# Shaping a minibinder for RnfH

The target was protein RnfH from Burkholderiales: MAQADMVRISVCYARPDSVFLKEFDVLQGTTIAAAIVSSGVQQVCPEIDPSTMRVGIYGKLKTPDTVVRTGDRVEIYRALTADPKLARRRRVQKTRESGTREGQKWLRGGA

The starting binder was a helical minibinder of 64 residues: MSDKELFELIKRIAKENNISEKHFEKIRMEAASKRVYEGLSQKEFHEYFIILLEEVKEMLAEMQ

Predicted starting complex, target first:
């Protein structure tokens, strides 16, 4: 029975400025890797590379081969490196004038 | 405190401060990403999550 073979999951991926979160059904036996493909998240967020990025369920690291179950929240983790984007701080010396009043606080991961 | 207890606390604080679901999920994901990439212990993860929450509360206070 095809409907009895479905499990309901969600896929979540956070960018610095937005969050993708989608709830949908997949076939029983679907892996995390396959669930991510089915979610369409890579079309919305083309920077996702499933071969290099870590994935998990509810904040715990999992292998992409892990079979999902109903209620699982599949998470794709963006490396929060201080290197290229976060440690390369823009000069925020504007506070000396009205930079803070300018209303643009640099959010972490805003690129 | 357990991960569940932390998430319930943060959920309550988010509700009390009218933090959008989008913003809360961003914070949650940022903390989880740090945990998995840096190998944080549960204690370290909880400490970092609280720091992120405090930053959000400060940001919301400035917007009002």
């Amino acid at each position: 029975m095809a409907q009895a073979d479905m499990v309901r999951i969600s896929v979540c991926y956070a960018r610095p400025d937005s969050v993708f979160l989608k709830e949908f059904d997949v076939l029983q036996g679907t892996t995390i890797a396959a669930a991510i493909v089915s979610s369409g998240v890579q079309q919305v967020c083309p920077e996702i590379d499933p071969s290099t990025m870590r994935v998990g369920i509810y904040g715990k690291l999992k292998t992409p081969d892990t079979v999902v179950r109903t209620g699982d929240r599949v998470e794709i983790y963006r490396a929060l490196t201080a290197d290229p984007k976060l440690a390369r701080r823009r000069r925020v010396q504007k506070t000396r004038e009205s930079g803070t009043r300018e209303g643009q606080k640099w959010l972490r991961g805003g690129a | 405190m357990s991960d569940k207890e932390l998430f319930e606390l943060i959920k309550r604080i988010a509700k009390e401060n009218n933090i959008s679901e989008k913003h809360f999920e961003k914070i949650r994901m940022e903390a989880a990403s740090k945990r998995v990439y840096e190998g944080l212990s549960q204690k370290e993860f909880h400490e970092y999550f609280i720091i992120l929450l405090e930053e959000v509360k400060e940001m919301l206070a400035e917007m009002q």

Every structure and binding verdict here was computed, and none was checked by experiment.

At the start, the binder's second helix lay across the target's strands and neighbouring loops. In the middle, binder M29 rested against target C12, A14, E75 and Y77. Binder A32, S33, V36 and Y37 gathered around that same Y77, with Y37 hydrogen-bonding to the target backbone at R54 and Y77. Toward the other end of the helix, binder E25 formed a salt bridge with target R73, and binder K26 hydrogen-bonded to the backbone of target P16.

Each design was made from the best one so far, which we'll call the incumbent.

## 1. K4R and M59Y

With K4R and M59Y together, the design was predicted to bind far better than the start. Neither position had held a steady contact before. Now the binder shifted, and R4, D3 and F7 in its first helix all met target Y58, with F7 also reaching target R73. Binder Y59, in the third helix, still had no lasting contact.

Recruiting the first helix probably explained the gain, though we can't credit either mutation alone. Both were carried forward.

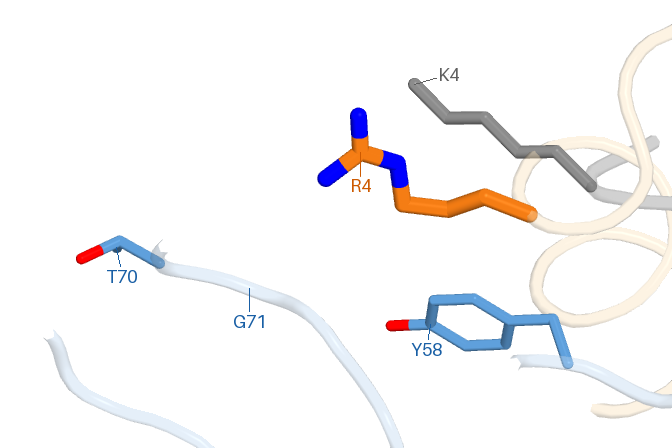
K4R near target Y58, T70 and G71, with the old binder laid onto the new pose, the old side chain gray, the new one orange and target residues blue. Each close-up shows one of several predicted models, with close polar atoms joined by dashes; the discussion ignores those that don't recur across predictions.

## 2. F7M

F7M was expected to make a much weaker binder. The phenylalanine had lain against target Y58 and R73, whereas methionine held neither. The pose moved, and binder D3, R4 and R28 lost their hold on Y58 too. A flexible chain was apparently a poor substitute for a flat ring here.

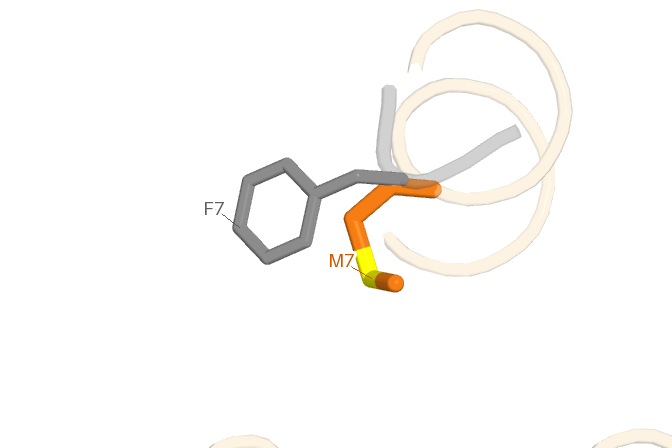
F7M, with the old binder overlaid on the new pose and no target residue near enough to draw.

## 3. E55Q

The design carrying E55Q was predicted to bind far worse. In the third helix, E55 had only grazed target R89, and glutamine found no steady partner. Meanwhile, binder D3, R4 and F7 all let go of target Y58. Removing a negative charge may have reduced attraction to this arginine-rich target, but the local contacts hardly explained so large a drop.

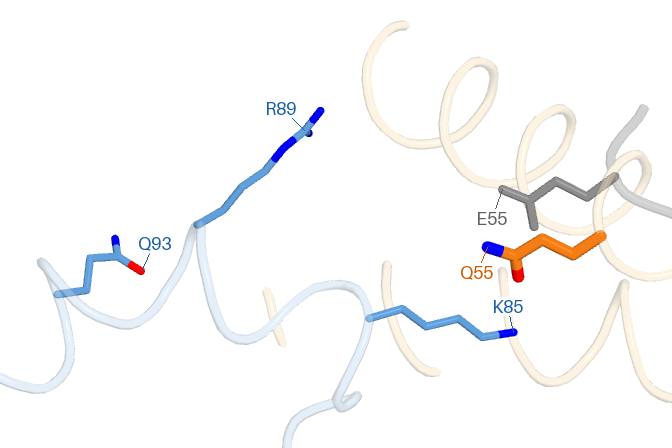
E55Q beside target K85, R89 and Q93.

## 4. F7W and E30Q

Pairing F7W with E30Q gave what was expected to be a far weaker binder. Tryptophan kept the contact with target Y58 but not with R73, and binder D3 and R28 lost their links to Y58 as the pose changed. Binder position 30 merely brushed the target before and after. The larger ring may have fitted badly, though its effect wasn't isolated.

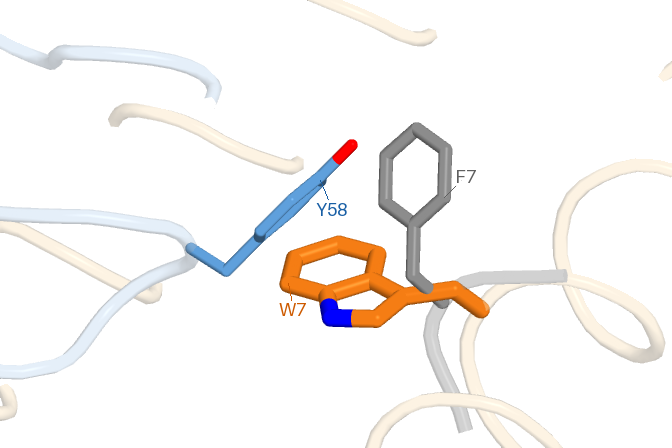
F7W beside target Y58, with the old binder superimposed on the new pose.

## 5. R4K and Y37E

Next came R4K with Y37E, and predicted binding was far worse. Lysine still leaned on target Y58, as arginine had. Binder Y37, however, had nestled among target R54, Y77, R78 and A79 while hydrogen-bonding to the backbone, and glutamate kept none of this. That made the loss of the tyrosine, with its broad ring and hydroxyl, the likelier cause.

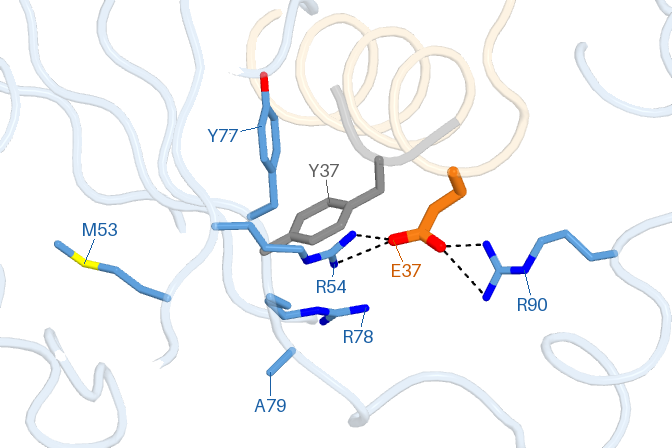
Y37E among target M53, R54, Y77, R78, A79 and R90.

## 6. K26M and R35Y

K26M and R35Y together were expected to yield a much weaker binder. Methionine traded the lysine's hydrogen bond to target P16 for packing against D17 and V19. Tyrosine stayed against target G59 but lacked the arginine's hydrogen bond to its backbone. The binder shifted, and either missing bond could have contributed.

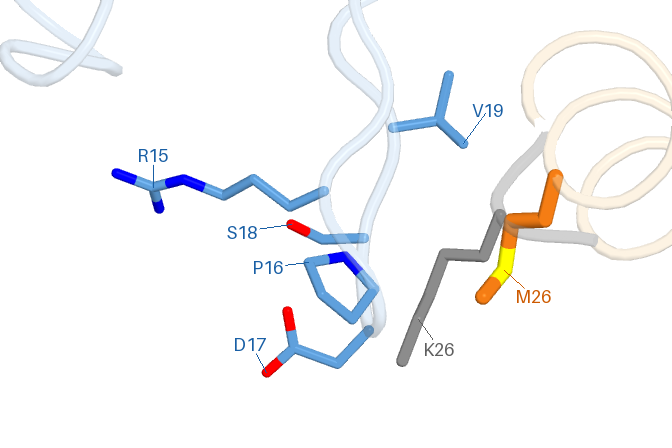
K26M alongside target R15, P16, D17, S18 and V19.

## 7. F7V and Y48R

This design combined F7V and Y48R and was predicted to bind worse. Valine touched target Y58 but, unlike phenylalanine, fell short of R73. Binder position 48 lost a faint contact with target R90. In the altered pose, binder K11 came close to target R73, putting positive charges together. New packing against target L21 and V19, by binder E21 and K22 respectively, apparently didn't compensate.

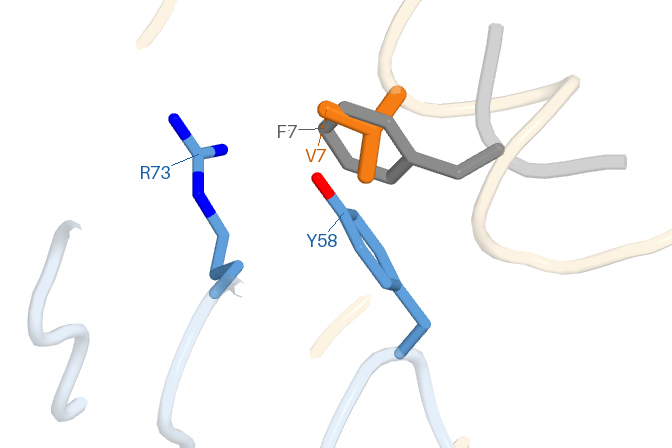
F7V next to target Y58 and R73.

## 8. R4L and K22A

A far weaker binder was expected from R4L plus K22A. Leucine gave up the arginine's contact with target Y58, and binder F7 slipped off target R73. Binder position 22 went from skimming target D17 to skimming V19. The contacts suggested that position 4 needed more than a hydrophobic side chain, although K22A could have shared the blame.

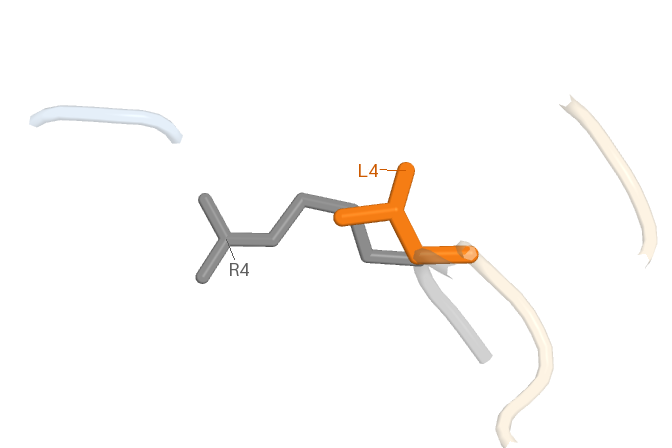
R4L, with the old binder laid onto the new pose and no target residue within drawing range.

## 9. F7E

On its own, F7E was predicted to make binding far worse. Glutamate still touched target Y58 and even formed a salt bridge with R73, where the ring had simply packed. But the binder moved, and its D3 contact and R28 hydrogen bond to Y58 disappeared. An exposed salt bridge competes with water, and this one seemingly couldn't replace the ring's support of the surrounding interface.

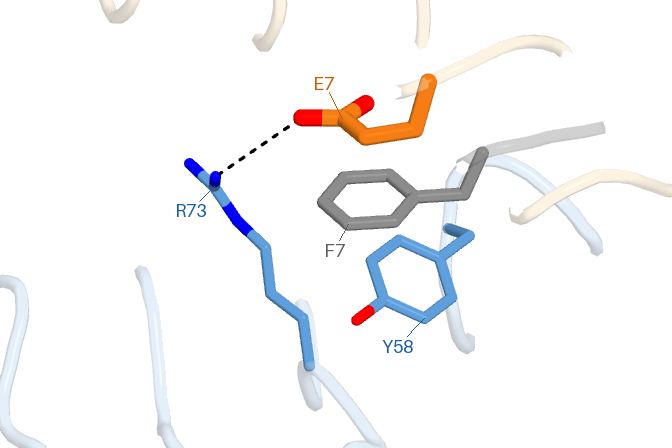
F7E with target Y58 and R73.

## 10. K26L and S33A

With K26L and S33A, the design was expected to be a stronger binder. Leucine dropped the lysine's hydrogen bond to target P16 and settled along D17, S18 and V19. Alanine stayed against target Y77, as serine had, while binder K34 left target L80 as the pose adjusted.

Covering target V19 and its neighbours with a nonpolar side chain plausibly helped. Methionine had made similar contacts in design 6, but R35Y had obscured its effect. K26L and S33A both joined the incumbent.

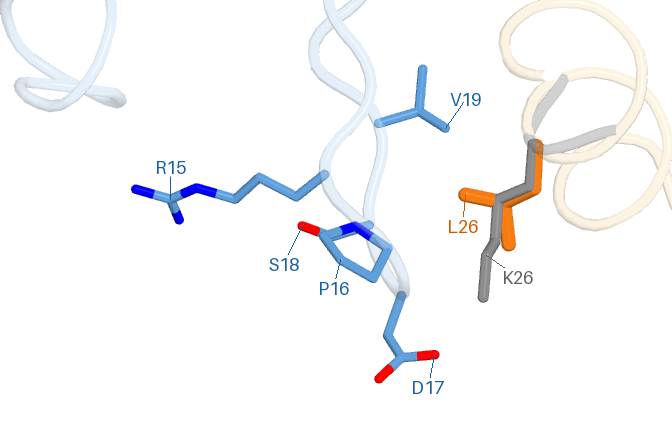
K26L by target R15, P16, D17, S18 and V19, with the old binder overlaid on the new pose.

## 11. R4E

Reversing a charge with R4E left the design predicted to bind far worse than the new incumbent. Arginine had rested on target Y58 and G71, while glutamate held nothing steadily. Binder D3 and F7 also came away from the target. A long, positive side chain can lie favorably against an aromatic ring, which may be why neither glutamate nor the earlier leucine stayed on Y58.

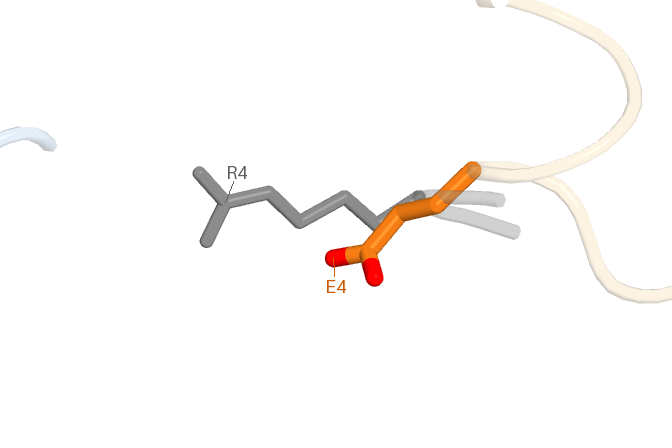
R4E, with the old binder superimposed on the new pose and no target residue close enough to show.

## 12. D3E and A33L

D3E with A33L was expected to produce a weaker binder. The longer acid moved from target Y58 to K60. Leucine reached beyond the alanine's contact with target Y77 to R78, but binder Y37 lost its packing and hydrogen bond with Y77, bonding to the R78 backbone instead. Binder L26 also left target V19. Extra bulk at position 33 may have displaced the helix, though either mutation could have moved it.

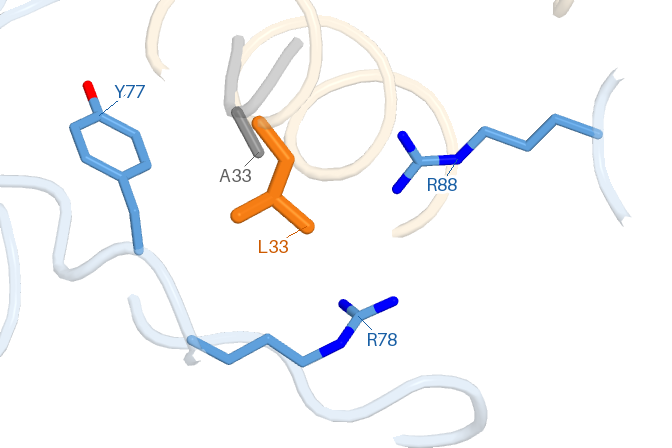
A33L near target Y77, R78 and R88, with the old binder laid onto the new pose.

## 13. D3Y and A33I

At the same positions, D3Y and A33I were predicted to make binding far worse. Tyrosine scarcely reached target Y58, where aspartate had packed, and isoleucine added target R78 to the alanine's Y77 contact. Binder E30 gained a salt bridge to R78, yet binder R4 and R28 lost target Y58, and binder F7 lost target R73. Those losses probably outweighed the gains.

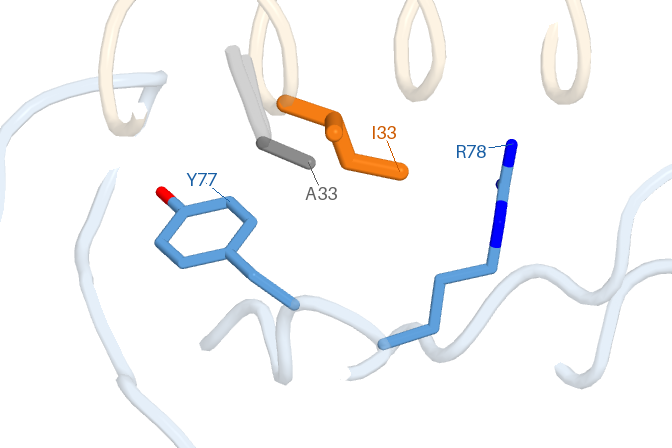
A33I beside target Y77 and R78.

## 14. K22I

The single mutation K22I was expected to give a much weaker binder. In this incumbent, the lysine hydrogen-bonded to the backbone of target D17. Isoleucine's side chain cannot do that, and it only brushed target V19. The pose changed and contacts around target Y58 loosened, suggesting that the lysine had helped tether the binder.

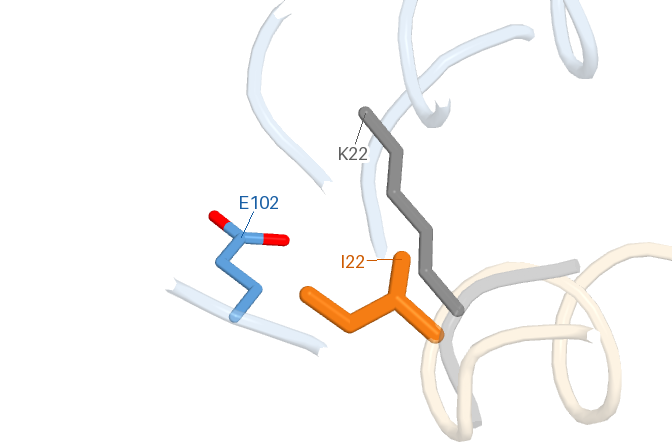
K22I with target E102, the old binder overlaid on the new pose.

## 15. A33S

Restoring serine with A33S was predicted to leave binding about the same. Serine kept the contact with target Y77 and added a hydrogen bond to the R78 backbone, while binder E30 gained salt bridges to target R88 and R91. These extra contacts brought no clear benefit, so the incumbent kept alanine. The reversal also pointed to K26L as the useful mutation in design 10.

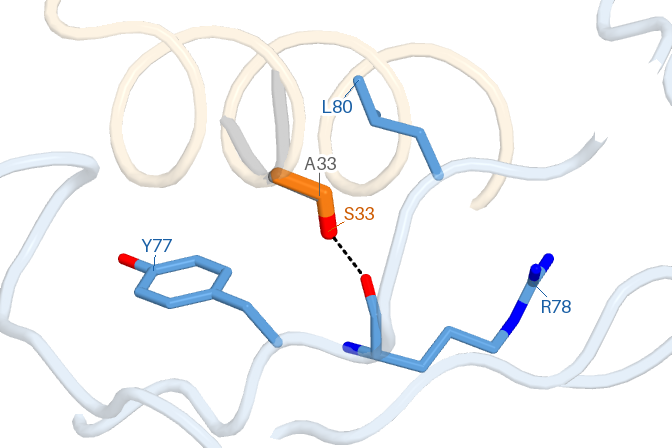
A33S near target Y77, R78 and L80, with the old binder superimposed on the new pose.

## 16. G39S

G39S, in a binder loop, was predicted to make the design bind far worse. Neither residue had a steady target contact, so nothing local explained the result. Farther off, binder D3 and R28 lost target Y58, and binder F7 lost target R73. Glycine permits unusual backbone angles, and perhaps the loop needed them.

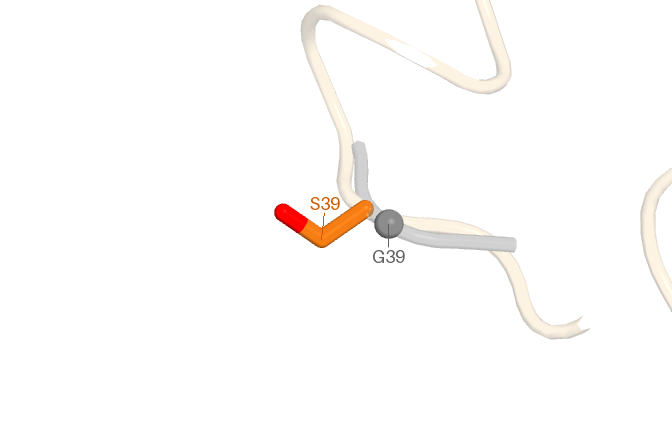
G39S, with the old binder laid onto the new pose and no target residue near enough to appear.

## 17. D3V

With D3V, a much weaker binder was expected. Aspartate had sat against target Y58, but valine made no lasting contact, and the shifted binder also lost F7's packing on target Y58 and R73. Aspartate generally suits the first turn of a helix better than valine does, so it may have helped position this whole patch.

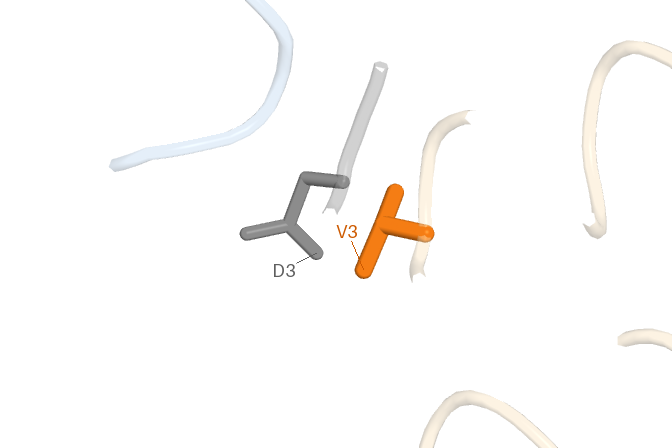
D3V, with the old binder overlaid on the new pose and no target residue in drawing range.

## 18. R4K

Tried alone, R4K was predicted to bind about as well as the incumbent, which kept its arginine. Lysine preserved the contact with target Y58, though not with G71, so either long, positive side chain seemed to serve.

Although the background had changed, this strengthened the case against Y37E in design 5. It also warned us against crediting design 1 to K4R alone.

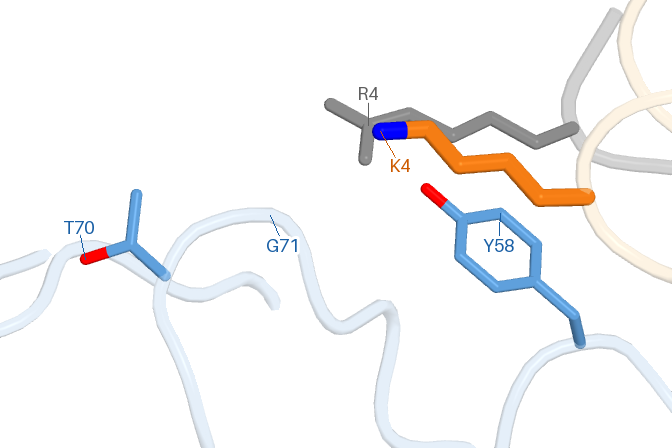
R4K beside target Y58, T70 and G71.

## 19. R28Y

R28Y was expected to make a stronger binder. Arginine had hydrogen-bonded to the backbone of target Y58 and formed a salt bridge with E75, but it also sat near the positive target R73. Tyrosine packed against R73 and E75, and hydrogen-bonded to E75 and the backbone of target G59. It probably relieved the repulsion while still satisfying polar partners, and it was kept.

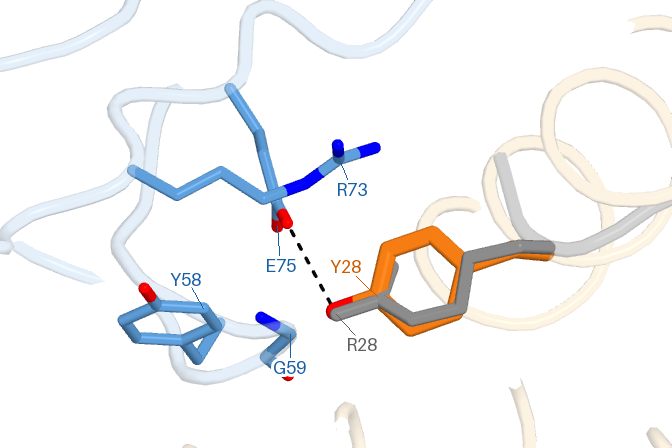
R28Y among target Y58, G59, R73 and E75.

## What the predictions favored

Design 19 was the best overall, carrying K4R, K26L, R28Y, S33A and M59Y, and it was predicted to bind far better than the start, with a confidently modelled interface.

Its sequence was: MSDRELFELIKRIAKENNISEKHFELIYMEAAAKRVYEGLSQKEFHEYFIILLEEVKEYLAEMQ

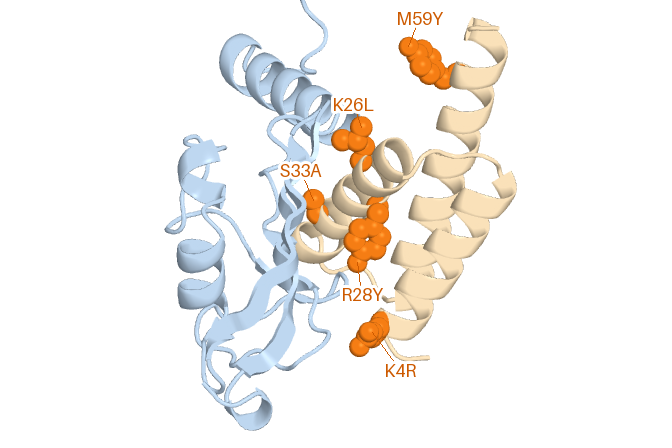
The whole final complex, with the target pale blue, the binder pale orange and side chains that differ from the start as orange spheres.

The predictions favored a second helix that covered target Y77 with binder M29, A32, V36 and Y37. Of these, only Y37 was mutated, and its ring and hydroxyl looked worth keeping. Along that helix, they favored a small alanine or serine at 33, leucine at 26 against target D17 to V19, and a hydrogen-bonding lysine at 22. At binder position 28, facing target R73 and E75, a neutral tyrosine did better than arginine.

They also favored a first helix held against target Y58, using aspartate at 3, arginine or lysine at 4, and phenylalanine at 7. Every design that replaced D3 or F7 was predicted to bind worse.

By the same predictions, the things to avoid were acids at binder positions 4 and 7 and probably 37, and possibly bulk at 33. Binder G39 and E55 were best left alone despite having little or no contact, because replacing either loosened the modelled grip on target Y58.